# Mutating a nanobody against a HicA family toxin

The binder covers a surface where helices, loops and short strands meet on a type II toxin-antitoxin system HicA family toxin from Cytophagales.

Target sequence, possibly a single domain: MRYTKETLNKLENIFELGGYKVRYEKGNFRSGACLVKGTPIIIVNKMFTNEGKINSLIEILKEVNENIEFKNFMTDELESDYKKFLKHEPE

Starting nanobody: QVQLQESGGGSVQAGGSLKLSCAASGRTLDSMVMGWFRQAPGQDREFVATITWSGRTYYADSVKGRFTISRDNAKNTGYLQMNSLKPEDTAVYYCAALMVDERNLSLVVIYWGQGTQVTVSS

Backbone model:
């Protein structure tokens, strides 16, 4: 897997298709998912490298990937990328 | 709960246009992902288009460049503008809405409309 801005954008698009809001913030924190007053937000630390951001998003994706029906809202290309992300192992 | 009602279907000659509407009730659309799907006789339901809460759009290759998905949050309504229609576009068209479950962030709930018929004559 190449750790490019394009790969990061694909992950962002997958989360948005799942109904999550993706937010980038500066700060001293780990990227993660949280529920803020009923809103499912993925907060990404924008000070990380593209590799750090991508690996964090893939870990979050593996944690929230329980609903198979949301794949029906994807193009074939994006679904293929989604399946590759779920199989990705760092190193 | 969310209820979806499609309208705007009908019959048209090849090369023509139709605009489908999907009126939502029960919840506002601005917090949901919306999609259009279609099912021709004897076929599986197929993806047509999706629009996210941020306005990003995705299209099946078979309709890209001819169809446009949109939403009007003030009217709580989604739309599918269908141009350059072909006989192969003949199907029942379904509106769908998707949101993350408030109690389980790993669960996505999908609501379906009842469908509207589109018939394209050659």
């Amino acid at each position: 897997m190449r750790y490019t801005k394009e790969t990061l954008n694909k992950l962002e698009n997958i989360f948005e298709l799942g109904g999550y809001k993706v937010r980038y913030e500066k700060g001293n924190f780990r990227s993660g998912a949280c529920l803020v007053k009923g809103t499912p937000i993925i907060i990404v630390n924008k000070m990380f490298t593209n590799e750090g951001k991508i690996n964090s998003l893939i870990e979050i994706l593996k944690e929230v990937n329980e609903n198979i029906e949301f794949k029906n809202f994807m193009t074939d290309e994006l679904e293929s990328d989604y399946k590759k992300f779920l199989k990705h192992e760092p190193e | 709960q969310v209820q979806l009602q499609e309208s705007g279907g009908g019959s048209v000659q090849a090369g023509g246009s139709l605009k489908l509407s999907c009126a939502a009730s029960g919840r506002t659309l601005d917090s949901m992902v919306m999609g259009w799907f279609r099912q021709a006789p004897g076929q599986d339901r197929e993806f047509v288009a999706t629009i996210t809460w941020s306005g990003r759009t995705y299209y099946a290759d078979s309709v890209k460049g001819r169809f446009t998905i949109s939403r009007d949050n003030a009217k709580n309504t989604g739309y599918l503008q269908m141009n350059s229609l072909k006989p192969e576009d003949t199907a029942v068209y379904y509106c769908a809405a998707l949101m993350v479950d408030e109690r389980n962030l790993s669960l996505v709930v999908i609501y379906w409309g009842q469908g509207t018929q589109v018939t394209v004559s050659s």

Numbering is sequential along each chain, rather than by an antibody scheme. Mutated positions belong to the binder, and their contact partners to the target. All structures and changes in binding here are predictions, not measurements. Each round mutates the reference, the best design so far, and is compared with it.

## Round 1: R to S at position 103, S to G at position 106

In CDR3, R103 has no lasting contact, while S106 hydrogen-bonds to the target's E63 backbone and touches V64 and E66. Predicted binding is reduced. The variant cannot be placed reliably; glycine may loosen the loop, though either mutation could be responsible.

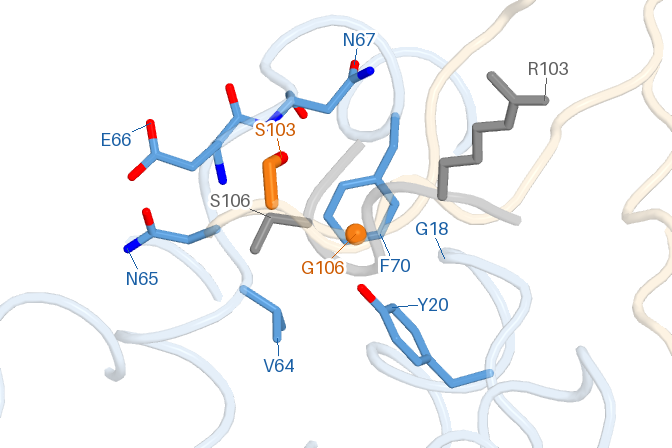
Positions 103 (R to S) and 106 (S to G), overlaid on the reference pose near target V64 and E66, with old side chains gray, new ones orange and target residues blue. In every panel, a dashed line is a polar contact in that particular model; some don't hold up in repeat predictions, and the text doesn't count them.

## Round 2: L to G at position 98, S to G at position 106

CDR3's L98 rests against target G18, F70 and F73, and S106 bonds to E63. Predicted affinity decreases. No dependable pose emerges, plausibly because two glycines remove contact surface and add flexibility.

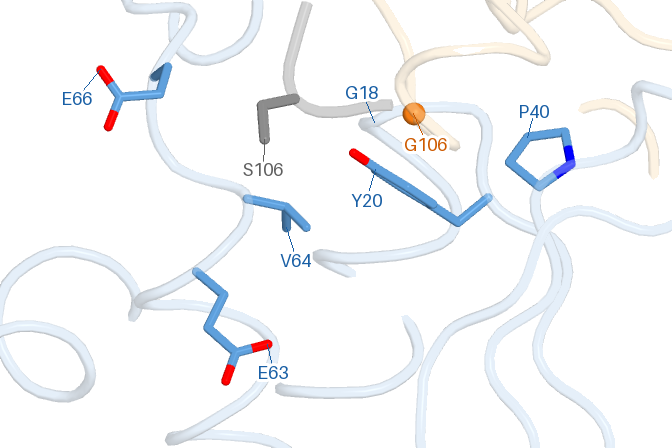
S to G at position 106, overlaid on the reference pose near target E63, V64 and E66.

## Round 3: V to T at position 109, I to V at position 110

Late in CDR3, V109 grazes target N67, and I110 lies against E69 and F73. Predicted binding is improved, making this the reference. Both replacements keep those partners, while binder V33 loses F73 and S106 loses its bond to E63, so the contacts do not explain the gain.

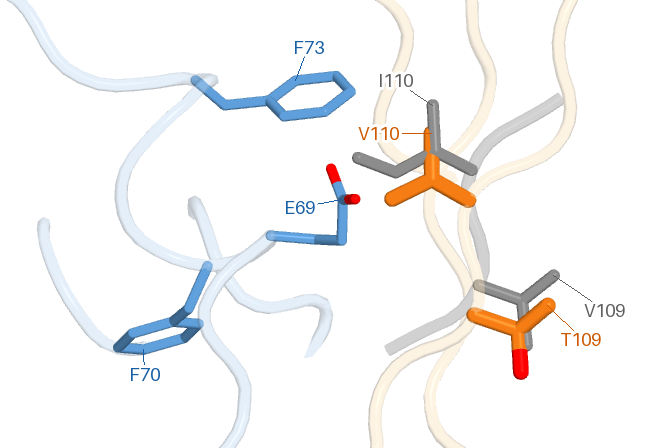
Positions 109 (V to T) and 110 (I to V), with target E69, F70 and F73.

## Round 4: T to I at position 52, S to I at position 106

CDR2's T52 hydrogen-bonds to target E16 and touches L17; S106 now meets only V64. Predicted binding is essentially unchanged, so the reference stays. I52 keeps both partners, but E16 loses its hydrogen bonds from positions 52 and 54. I106 adds contact with E63, which may compensate.

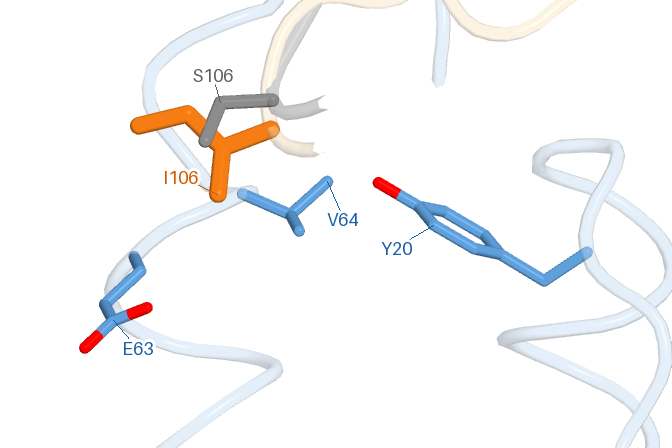
S to I at position 106, with target Y20, E63 and V64.

## Round 5: A to L at position 96

A96, at the base of CDR3, sits against target F73. Predicted affinity decreases sharply. The model finds no convincing placement, perhaps because branched leucine fits poorly where a methyl group met the ring.

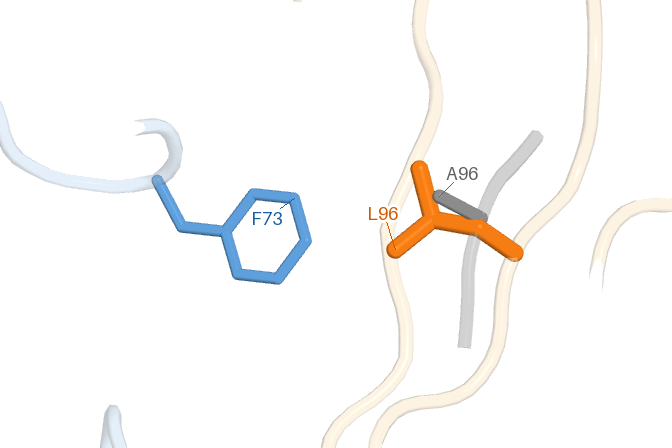
A to L at position 96, beside target F73.

## Round 6: T to L at position 50, S to Q at position 54

In CDR2, T50 touches target L17 and hydrogen-bonds to the F73 backbone, while S54 bonds to E16. Predicted binding is greatly reduced. The pose becomes uncertain. Leucine cannot supply threonine's hydrogen bond, a possible cause, but glutamine may also contribute.

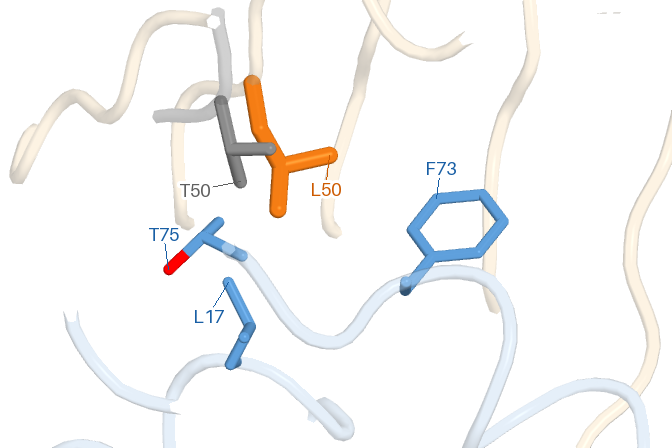
T to L at position 50, with target L17, F73 and T75.

## Round 7: Y to Q at position 58, A to W at position 96

CDR2's Y58 spans target L17, T75 and L78, and A96 meets F73. The pair decreases predicted affinity. Q58 bonds to the T75 backbone but gives up L78. W96 still touches F73, so bulk there does not always abolish the pose. However, binder F37 loses N72 and T50 loses its backbone bond, losses that a new salt bridge from R56 to target E12 apparently cannot offset.

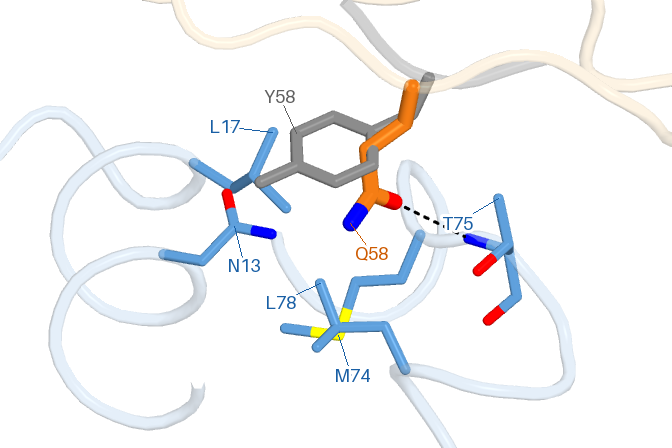
Y to Q at position 58, with target L17, T75 and L78.

## Round 8: S to L at position 106, V to R at position 110

S106 touches target V64, and V110 touches E69 and F73. Predicted binding stays about the same, and neither mutation is kept. L106 moves to E63, while R110 retains only F73. Both positions seem able to accommodate longer side chains.

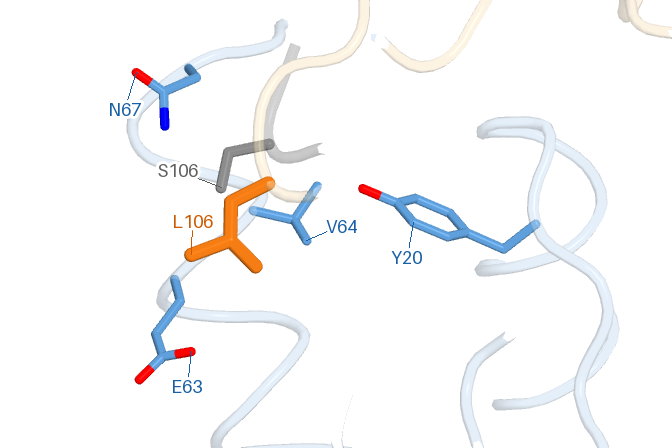
S to L at position 106, near target E63 and V64.

## Round 9: Y to T at position 58

The tyrosine covers target L17, T75 and L78. Replacing it brings a large decrease in predicted affinity. No reliable pose remains. Threonine is probably too short to bridge this patch, which the longer glutamine partly covered.

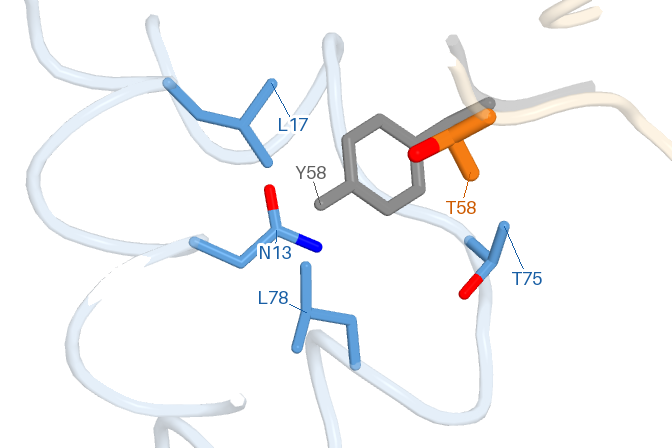
Y to T at position 58, with target L17, T75 and L78.

## Round 10: V to N at position 100, L to I at position 107

CDR3's V100 nestles against target G19, Y20 and P40; L107 has no consistent partner. Predicted binding is reduced. N100 hydrogen-bonds to Y20 and the G18 backbone but leaves G19, and I107 brushes N67. The new bonds may not repay the cost of stripping water from an amide.

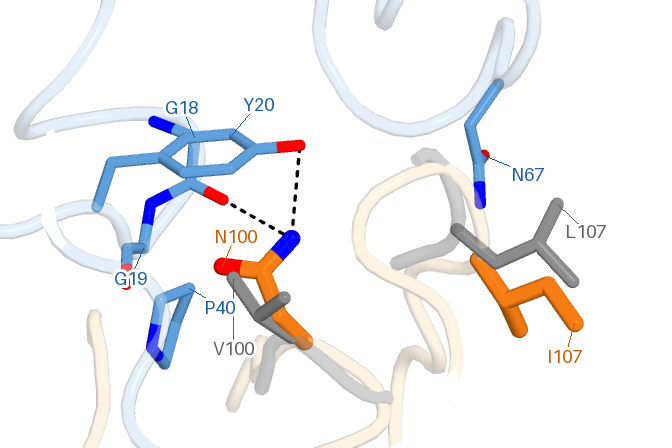
Positions 100 (V to N) and 107 (L to I), with target Y20, P40 and N67.

## Round 11: W to D at position 53, V to L at position 108

CDR2's W53 lies along target E16, Y20 and K21, bonding to the Y20 backbone. CDR3's V108 contacts only N67, including a backbone hydrogen bond. Predicted affinity increases substantially, and both mutations enter the reference. D53 forms a salt bridge with K21. L108 keeps the backbone bond and reaches G18, Y20, V64 and F70. Charge pairing and fuller packing could both help, but their shares cannot be separated.

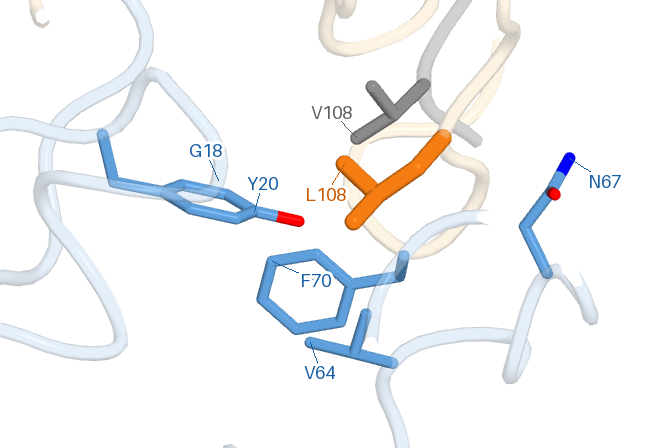
V to L at position 108, with target G18, Y20, V64, N67 and F70.

## Round 12: L to G at position 98

L98 now leans on target F70 and F73. Predicted binding is strongly reduced. G98 hardly reaches F73, and binder positions 105 to 107 also shed contacts. Leucine likely both covers the aromatic rings and supports the loop.

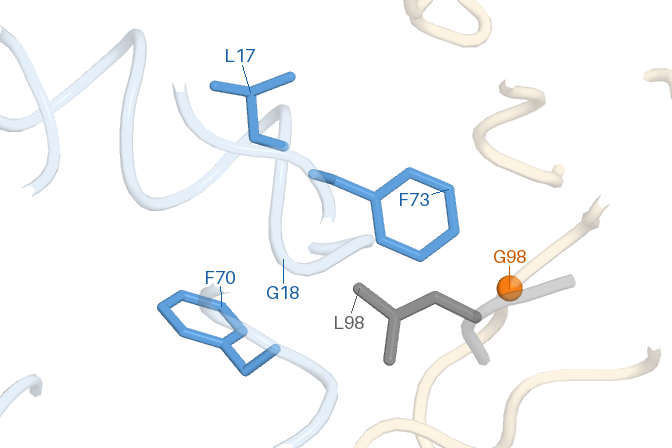
L to G at position 98, with target F70 and F73.

## Round 13: L to N at position 29

CDR1's L29 makes no persistent contact with the target. Predicted affinity increases, and N29 joins the reference. It only skims target G38 and P40, but binder S31 gains Y20 and L98 regains G18. The benefit may be indirect, through the way CDR1 settles.

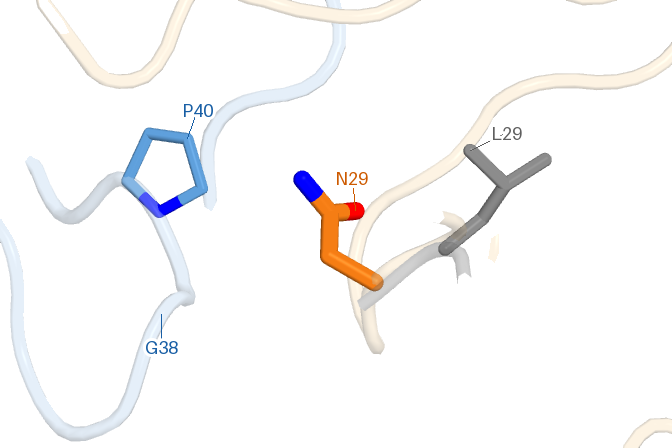
L to N at position 29, near target G38 and P40.

## Round 14: V to Y at position 33, L to Y at position 107

CDR1's V33 touches target L17, and L107 now touches N65. Predicted binding is much reduced. The complex cannot be modelled with confidence. A ring at position 33 might crowd the target's helix, although neither tyrosine is tested alone.

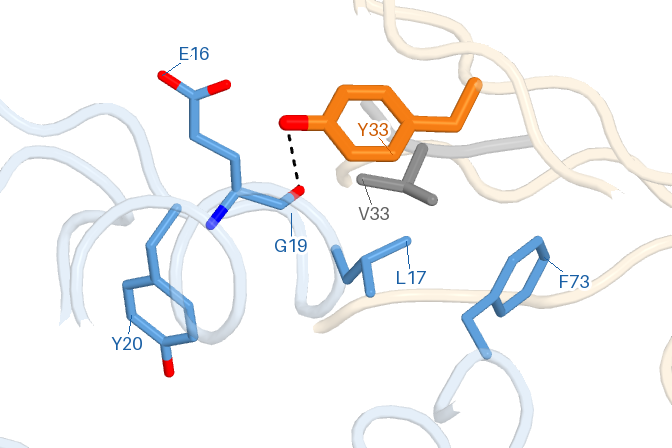
V to Y at position 33, with target E16, L17 and F73.

## Round 15: S to A at position 54, S to M at position 106

S54 hydrogen-bonds to target E16; S106 touches V64 and bonds to the E63 and N65 backbones. Predicted affinity hardly moves, and the reference stands. A54 makes only faint contact with E16 and K21, while M106 lies against I60, E63 and V64. Added packing may balance the lost hydrogen bonds.

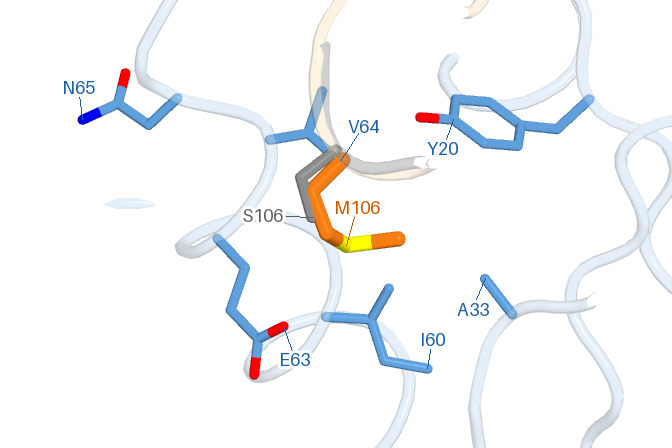
S to M at position 106, with target I60, E63 and V64.

## Round 16: R to D at position 56, L to V at position 105

CDR2's R56 hydrogen-bonds to target N13. CDR3's L105 covers A33, C34 and L35, and its backbone bonds to Y20. Predicted affinity decreases markedly. The binder shifts: D56 has no stable partner, V105 just grazes C34, and CDR1 loses contacts. Shortening both side chains probably removes supports at opposite edges of the site.

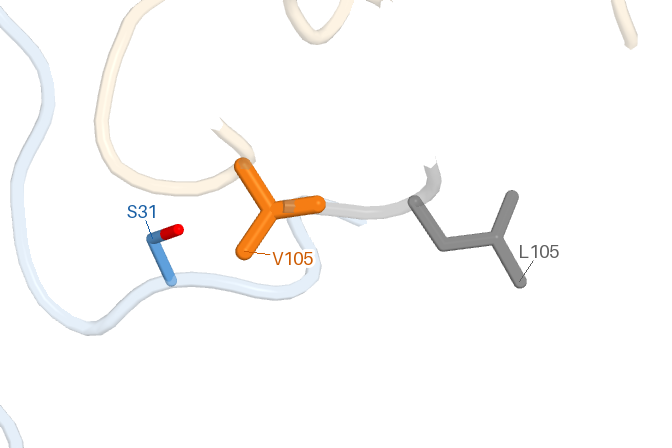
L to V at position 105, with the old binder overlaid on the new pose, near target S31.

## Round 17: L to V at position 107, L to R at position 108

L107 touches target N65, while L108 contacts G18, Y20, V64 and F70. Predicted binding is effectively unchanged, and the mutations are left behind. V107 loses its partner. R108 keeps G18, F70 and the N67 backbone bond, and adds a bond to the G18 backbone. Its long hydrocarbon stem may partly substitute for leucine.

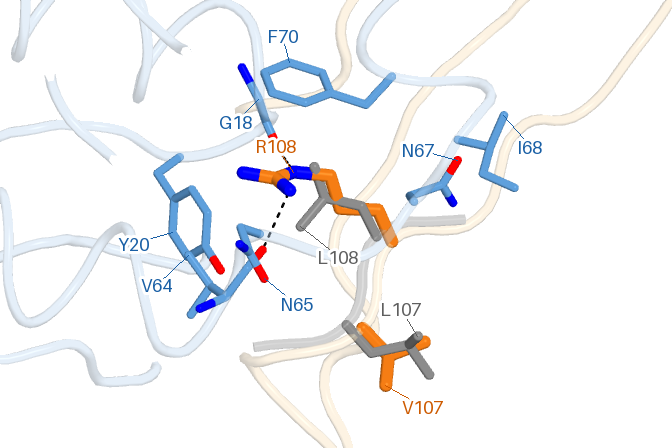
Positions 107 (L to V) and 108 (L to R), with target G18, N65 and F70.

## The resulting design

The best design is the reference from round 13, carrying N29, D53, L108, T109 and V110. Its interface is modelled confidently, and predicted binding is greatly improved over the start.

Final sequence: QVQLQESGGGSVQAGGSLKLSCAASGRTNDSMVMGWFRQAPGQDREFVATITDSGRTYYADSVKGRFTISRDNAKNTGYLQMNSLKPEDTAVYYCAALMVDERNLSLLTVYWGQGTQVTVSS

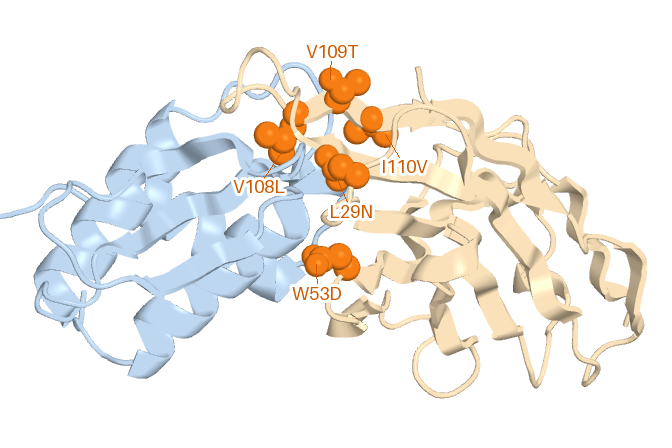
The final complex, with the target pale blue, the binder pale orange and side chains that differ from the start as orange spheres.

## What this target wants

The predictions favor hydrophobic cover over target L17, F70 and F73. Single mutations support keeping binder Y58, a small A96 and leucine at 98. Framework F37 and F47 also meet F73, and T50 bonds to its backbone.

Around that core, paired mutations suggest an acidic residue at 53 facing target K21, a side chain at 108 long enough to reach F70, nonpolar V100 against Y20 and P40, and retention of R56 and L105. Asparagine is preferred to leucine at 29.

Positions 106 and 110 appear more forgiving, although both variants with glycine at 106 fare worse. Avoid shrinking 58 or 98, and be wary of enlarging 33, 50 or 96. Extra hydrogen bonds do not guarantee better predicted binding, especially when they cost packing.